# Mutating an antibody Fv against a Burkholderiales c-type cytochrome

The target is a c-type cytochrome from Burkholderiales, possibly a single domain of it: MNLQKLLSGAFMSMAASMLLSLVPASTHAQDAAALAQKNNCMACHAVDKKLVGPAFKDVAARYKAKPNAEVTVAKSIRQGSSGNWGGMPMPPNAGVNEEQAAQLAKWVLSR

The starting binder is an antibody Fv, with heavy and light variable domains: VH: EVQLVESGGGLIQPGGSLRLSCAASGLTVSDSVMSWVRQAPGKGLEWVSVLLPSGFTNYAGSVKGRFTISRDNSKNTLYLQMNSLRAEDTAVYYCARTDEETATTVWGQGTTVTVSS VL: DIQMTQSPSSLSASVGDRVTITCRASQSVRKFLNWYQQKPGKAPKLLIYAADKLESGVPSRFSGSGSGTDFTLTISSLQPEDFATYYCQQIWNFLATTFGPGTKVDIK

A model of the two together, with the target as the first chain:
């Protein structure tokens, strides 16, 4: 009767343990950089100089002491923004969900 | 004063290739949002391609894989390499620069491409 | 892509008439909308940028209004030199900018 129950229980226990051990904190920064590349953020942004959009370090510096900076930047990523940095807009990034936008915002603000 | 001067248009058979040039003065091509826009006879304006200062490029679906936008910074010149030309590519081709501060656009006078068998 | 429509496709009006042309975007472009005038055999000429700002050297009889999806170009008193085709352009998504189909204005 119970061979499948034993195998299912052992499998779920091993899978849960492996999943917890495979997610170190440092991979979140690497995931955000990959997400920025996937979404072509560097078409308009560089870390240390202005292109069409502001340098990421200038964004981080402007928001450094502001409350809710991460929420504000994440909103700009998802909805687009204009008027904050010059005449050209940042269009909405429709392929970026709320969790991804929060990850990108943290990554931008750490620059 | 900003000027854009297109050249390289002409008559070509379907399947042929042609390279358009856009010589710029009063602006630096490598620092600018540069575009190609075309207009078929009796038709409206159609965006073709954009090249950003970063080197990022994008294309209209109708030309993707056949056309390549590029620049030569030493000559301050924008290019459009057009391969596998079709009759529907017949148009006046305009070079344009969008100013990053005002989002205003400066246009060249255009160069005519005719693709005919 | 952001699709642009214009209305009407053509019109005829007398010198001195007030002319209104509309442009509609398939999604909000906020105020990132330009208006152009094009005469036969010439490159387009920028009239209005940022929906409502007049380009340098453009006569004050031209004005623009609107935001979001609905925009209007107005010529307050039509002149003989205003015979042309008028195009709107969205630059909200400047990586794939799009134009309206045009409105031809004939002067009678």
């Amino acid at each position: 009767m119970n061979l499948q129950k034993l195998l299912s229980g052992a499998f779920m226990s091993m899978a849960a343990s492996m999943l917890l051990s495979l997610v170190p904190a440092s991979t979140h920064a690497q995931d955000a950089a990959a997400l920025a590349q996937k979404n072509n953020c560097m078409a308009c942004h560089a870390v240390d100089k202005k292109l069409v959009g502001p340098a990421f370090k200038d964004v981080a510096a402007r928001y450094k002491a502001k409350p809710n900076a991460e929420v504000t930047v994440a909103k700009s990523i998802r909805q687009g923004s204009s008027g904050n940095w010059g005449g050209m807009p940042m269009p909405p990034n429709a392929g970026v969900n709320e969790e991804q936008a929060a990850q990108l915002a943290k990554w931008v603000l750490s620059r | 004063e900003v000027q854009l001067v297109e050249s390289g248009g002409g008559l070509i058979q379907p399947g042929g290739s042609l390279r358009l040039s856009c010589a710029a003065s009063g602006l630096t091509v490598s620092d600018s949002v540069m575009s190609w826009v075309r207009q078929a006879p009796g038709k409206g304006l159609e965006w073709v391609s954009v090249l950003l200062p970063s080197g990022f490029t994008n294309y209209a679906g109708s030309v993707k894989g056949r056309f390549t936008i590029s620049r030569d910074n030493s000559k301050n010149t924008l290019y459009l390499q057009m391969n596998s030309l079709r009759a529907e590519d017949t148009a006046v081709y305009y070079c344009a620069r969008t100013d990053e501060e005002t989002a205003t656009t400066v246009w060249g006078q255009g160069t005519t491409v005719t693709v005919s068998s | 892509d952001i699709q642009m429509t214009q209305s009407p496709s053509s019109l005829s009006a007398s010198v001195g008439d007030r002319v209104t042309i509309t442009c509609r975007a398939s999604q909000s472009v906020r105020k990132f909308l330009n208006w152009y005038q094009q005469k036969p055999g010439k490159a387009p000429k920028l009239l209005i940028y940022a929906a409502d700002k007049l380009e340098s050297g453009v006569p004050s009889r031209f004005s623009g209004s609107g935001s979001g999806t609905d925009f209007t170009l107005t010529i307050s008193s039509l002149q003989p030199e205003d015979f042309a085709t008028y195009y709107c352009q969205q630059i909200w998504n400047f990586l794939a900018t799009t134009f309206g189909p045009g409105t031809k204005v004939d002067i009678k």

The site combines helical target residues (M42, A43, C44 and Q79) with loop residues (N40, K50 to V52, G80 to S82 and G86 to P92). The heavy chain's CDR-H2 faces target N40, A43 and V52, while CDR-H3 reaches K50, V52 and M88. The light chain lies mainly along the target's glycine- and proline-rich stretch from G80 to P92.

Numbering runs sequentially along each chain, not by an antibody scheme. All structures and binding effects here are computed, not measured. Each variant is made from, and compared with, the best design so far, called the incumbent.

## Heavy P53F

When it comes to heavy P53F, predicted binding gets worse. The CDR-H2 proline rests against target V52, whereas the phenylalanine cannot be placed with confidence. The mutation adds bulk and removes proline's restraint on the backbone, and either could be responsible. The starting design remains the incumbent.

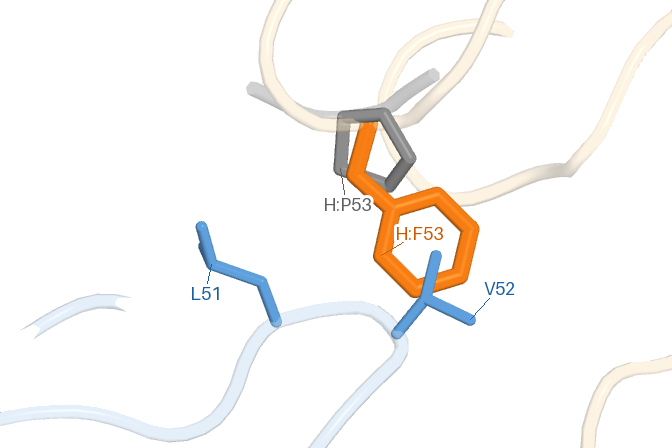
Heavy P53F beside target L51 and V52, with the old side chain in gray, the new one in orange and target residues in blue. In every panel, a dashed line is a polar contact in that particular model; the text follows the consensus of the predictions, so the two can differ.

## Heavy L52F

If we introduce heavy L52F, we see looser predicted binding, so leucine stays. In CDR-H2 it meets the small methyl group of target A43. The variant has no reliable modelled arrangement, but a broad, rigid ring may fit this spot less well than a branched aliphatic chain.

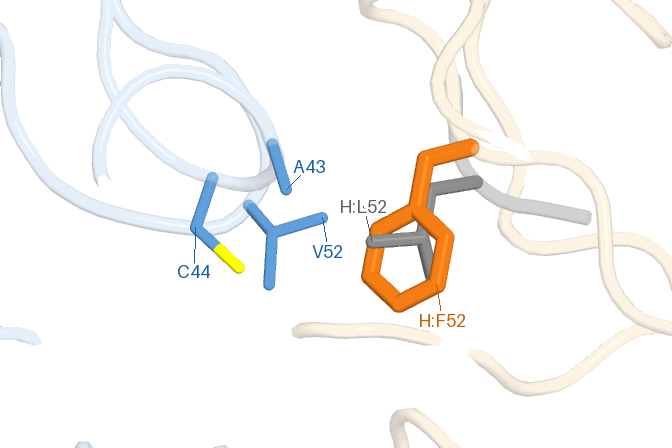
Heavy L52F near target A43, C44 and V52.

## Heavy E101Q

The heavy E101Q variant's predicted binding parallels the incumbent's, and the mutation is not kept. This CDR-H3 glutamate only grazes target G87, while the glutamine forms a backbone-to-backbone hydrogen bond with it. Such a bond needs no particular side chain, and the negative charge appears to matter little.

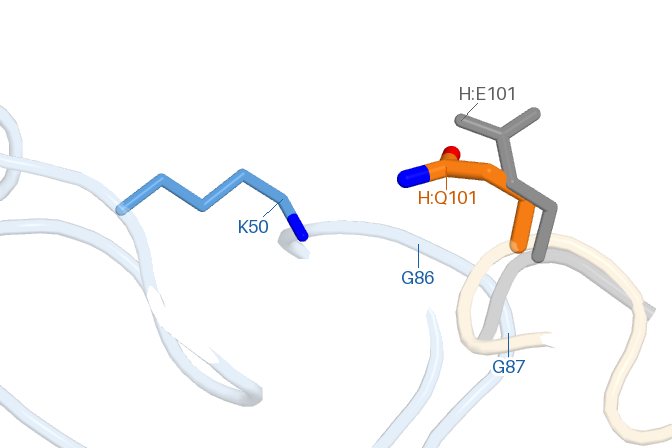
Heavy E101Q with target K50, G86 and G87.

## Heavy F56M

With heavy F56M, predicted binding gets much worse, and phenylalanine is retained. Its ring, in CDR-H2, lies against both target N40 and A43. Methionine is hydrophobic too, but flexible and without a flat face, which may be the difference. Its own contacts are uncertain because the variant cannot be positioned reliably.

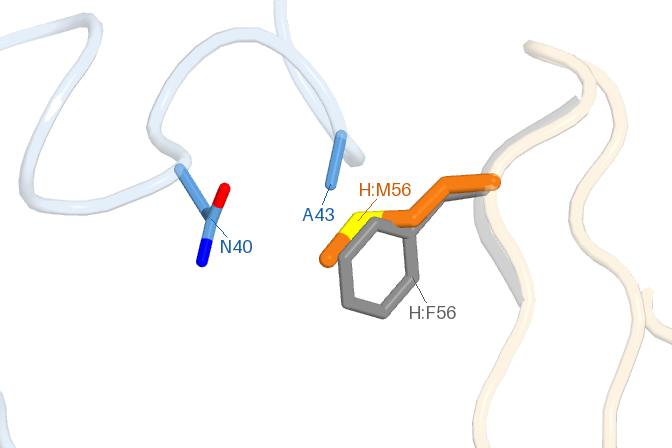
Heavy F56M, laid onto the incumbent's pose, beside target N40 and A43.

## Heavy A103I

Introduce heavy A103I and predicted binding holds steady, leaving the incumbent in place. The CDR-H3 alanine just brushes target G87 and M88, while isoleucine makes a fuller contact with M88. There seems to be room for a larger nonpolar group, but little reward for it.

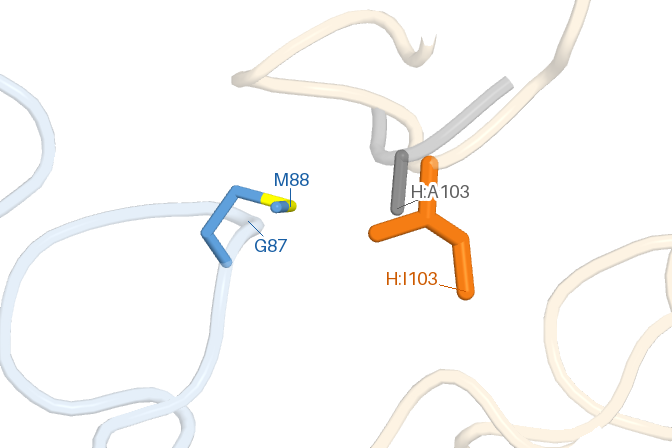
Heavy A103I next to target G87 and M88.

## Light R30Y

The light R30Y variant underperforms the incumbent in predicted binding and is set aside. The CDR-L1 arginine skims target Q79, G80, S81 and S82, and the tyrosine's placement is unresolved. A flexible, charged side chain may suit this polar edge better than a ring, though such faint contacts explain little.

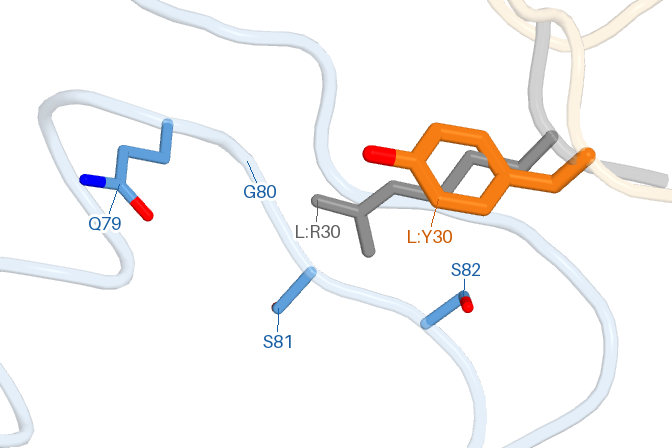
Light R30Y alongside target Q79, G80, S81 and S82.

## Heavy E100L

When it comes to heavy E100L, predicted binding gets better. The CDR-H3 glutamate forms a salt bridge with target K50, touches V52 and shares a backbone hydrogen bond with M88. Leucine gives up both polar interactions and nestles against V52 and M88.

A salt bridge must repay the cost of stripping water from its charges. Between these hydrophobic neighbors, a nonpolar side chain is plausibly the better bargain. This variant becomes the incumbent.

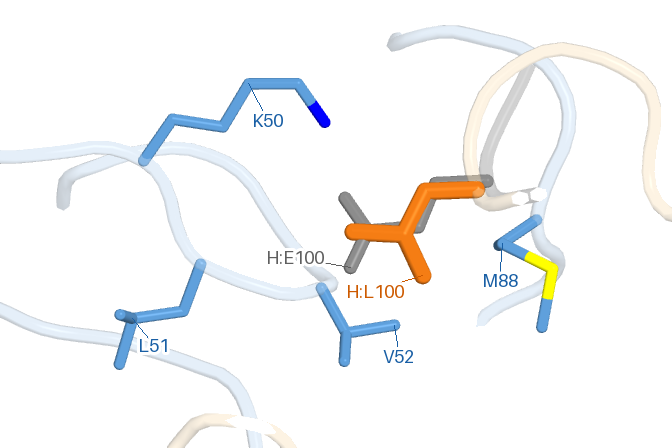
Heavy E100L among target K50, L51, V52 and M88.

## Heavy P53R

If we introduce heavy P53R, predicted binding loosens, so proline stays. Arginine trades the contact with target V52 for one with L51. Elsewhere, light R30 gains a hydrogen bond to the backbone of target G80, evidently without making up the loss. Taken with heavy P53F, this suggests that the position prefers a compact, loop-stiffening residue.

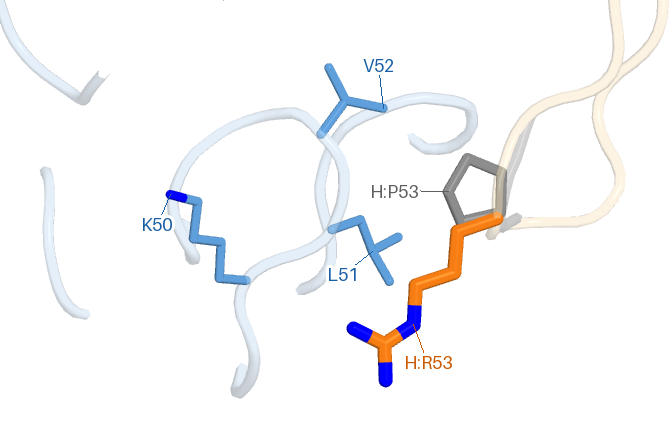
Heavy P53R near target K50, L51 and V52.

## Light F94H

The light F94H variant's predicted binding falls short of the incumbent's, and the mutation is dropped. In the incumbent, this CDR-L3 phenylalanine sits among target C44, V52, M88, P89 and P91. Histidine keeps C44, V52 and M88 but loses the prolines. Its smaller, more polar ring probably complements this hydrophobic patch less well.

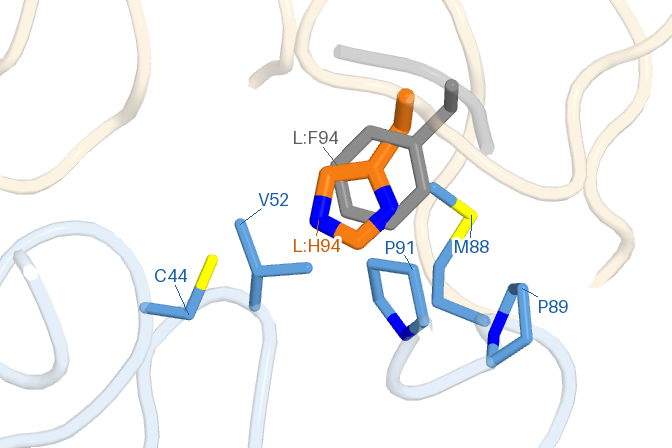
Light F94H with target C44, V52, M88, P89 and P91.

## Heavy F56V

For heavy F56V, predicted binding gets far worse, and the incumbent stands. Valine still touches target A43 but no longer reaches N40. Since methionine also fares badly here, hydrophobicity alone looks insufficient, and the ring's reach and flat shape are the likely assets.

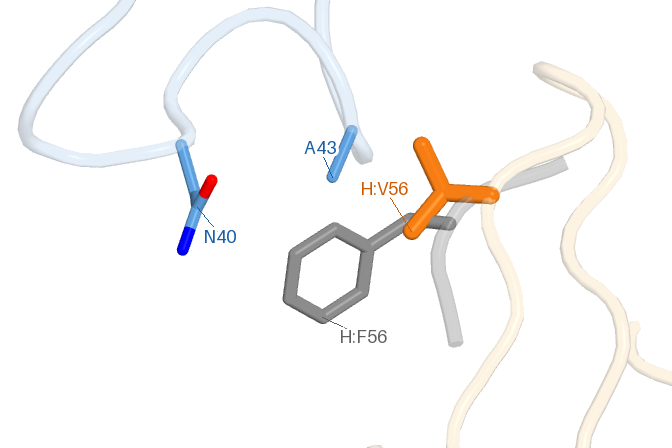
Heavy F56V beside target N40 and A43.

## Heavy A103Q

Introducing heavy A103Q gives looser predicted binding, so alanine remains. In place of alanine's glancing contacts with target G87 and M88, glutamine presses against G87 and hydrogen-bonds to its backbone. The added contacts do not explain the decline. Because isoleucine is tolerated, the cost of partly burying a polar amide is a likelier cause than size.

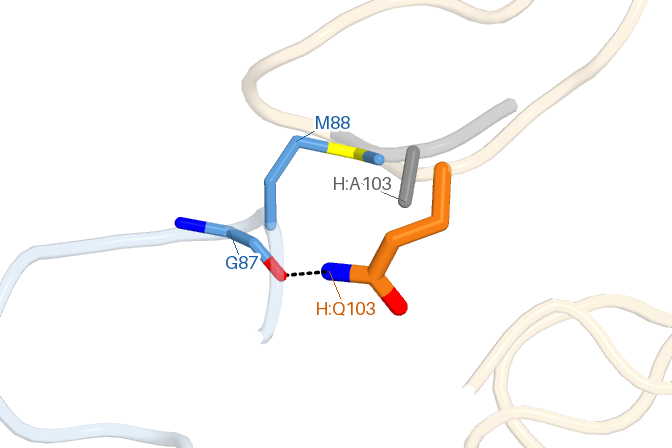
Heavy A103Q next to target G87 and M88.

## Light F32N

The light F32N variant outperforms the incumbent in predicted binding. The CDR-L1 phenylalanine contacts target S82 and P89, whereas asparagine keeps only P89. Across the interface, heavy A103 now settles against target G87.

A smaller, polar residue may suit the serine-bearing loop and let the Fv seat differently, although the contacts do not establish this. The new incumbent carries heavy E100L + light F32N.

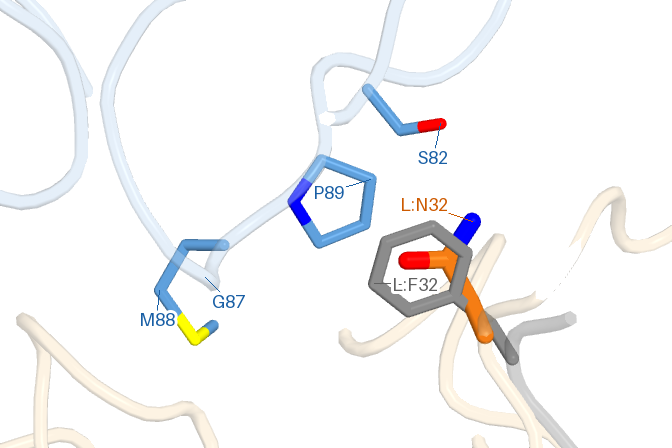
Light F32N with target S82, G87, M88 and P89.

## Heavy S54M

When it comes to heavy S54M, predicted binding worsens, and serine is kept. This CDR-H2 serine both touches target A43 and hydrogen-bonds to its backbone. Methionine retains the touch and reaches L51, but the hydrogen bond disappears, which is the likeliest cause. Meanwhile, light N32 gains a hydrogen bond to target S82, and light F94 loses contact with target C44.

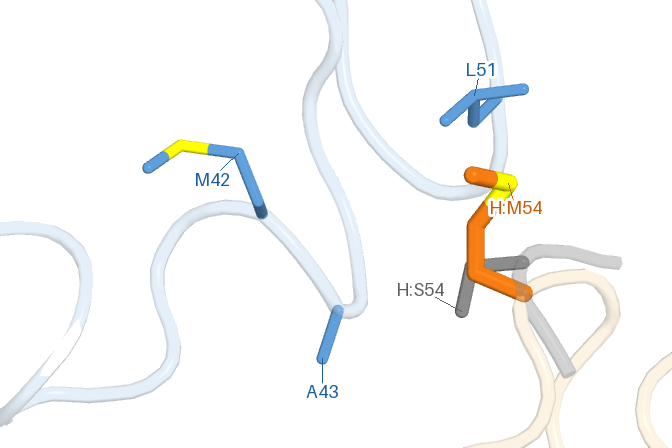
Heavy S54M near target M42, A43 and L51.

## Heavy T98A

If we introduce heavy T98A, we see steady predicted binding, and the incumbent is unchanged. The CDR-H3 threonine leans on target M88, while alanine has no consistent partner, so that contact seems dispensable. Here too, light N32 bonds to target S82 and light F94 leaves target C44. That these shifts can accompany a neutral result supports blaming the loss with heavy S54M on the mutated position itself.

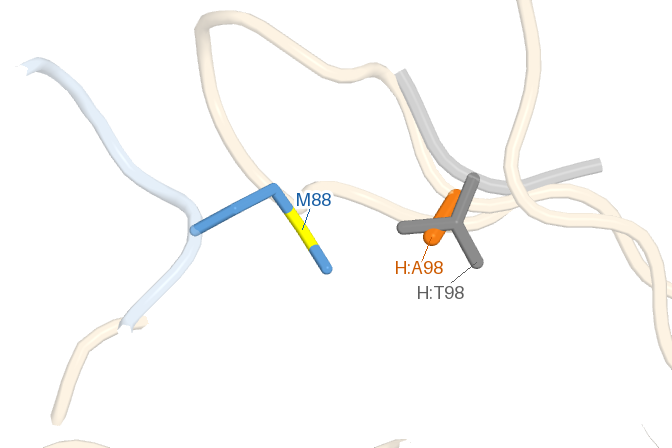
Heavy T98A beside target M88.

## Heavy A103P

The heavy A103P variant roughly matches the incumbent in predicted binding and is not adopted. Alanine now rests on target G87, and proline keeps that contact while adding M88. As with isoleucine, extra nonpolar contact with M88 brings no clear benefit.

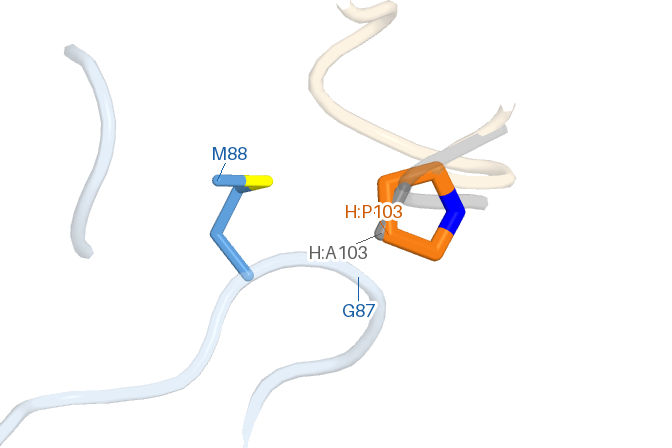
Heavy A103P next to target G87 and M88.

## The best design

The best design overall is heavy E100L + light F32N: VH: EVQLVESGGGLIQPGGSLRLSCAASGLTVSDSVMSWVRQAPGKGLEWVSVLLPSGFTNYAGSVKGRFTISRDNSKNTLYLQMNSLRAEDTAVYYCARTDLETATTVWGQGTTVTVSS VL: DIQMTQSPSSLSASVGDRVTITCRASQSVRKNLNWYQQKPGKAPKLLIYAADKLESGVPSRFSGSGSGTDFTLTISSLQPEDFATYYCQQIWNFLATTFGPGTKVDIK

Its predicted binding is far better than the starting design's, though confidence in the modelled interface is only moderate. Some contacts vary between models. In this one, heavy L100 touches target V52 but not M88, light F94 lacks its contact with target P91, and heavy E101 makes a backbone hydrogen bond to target G87.

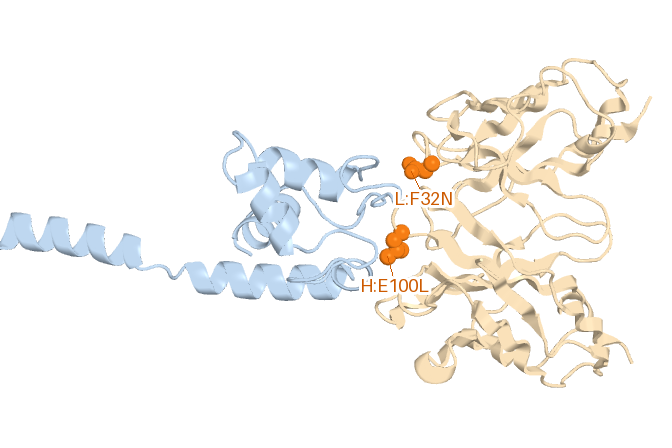
The whole final complex, with the target in pale blue, the binder in pale orange and the side chains that differ from the start as orange spheres.

## What this target wants from a binder

Around target N40 and A43, the predictions favor the original CDR-H2: an aromatic ring at heavy 56 above all, leucine at heavy 52, and a serine at heavy 54 that can bond to the target backbone. Beside target V52, they favor proline at heavy 53.

On the hydrophobic surface around target V52, M88 and P89, they favor leucine over glutamate at heavy 100 and phenylalanine over histidine at light 94. Light W92 spans target G80, S81, P89 and P92, but is never mutated, so its importance is untested. Along the loop bearing target S82, they favor asparagine at light 32 and arginine at light 30 over the aromatic alternatives tried.

Heavy 98 and 101 tolerate the modest changes tested, and heavy 103 accepts nonpolar residues. The predictions argue against removing the ring at heavy 56, adding bulk at heavy 52 to 54, or placing glutamine at heavy 103. They also caution against assuming that an extra hydrogen bond or salt bridge makes a design better.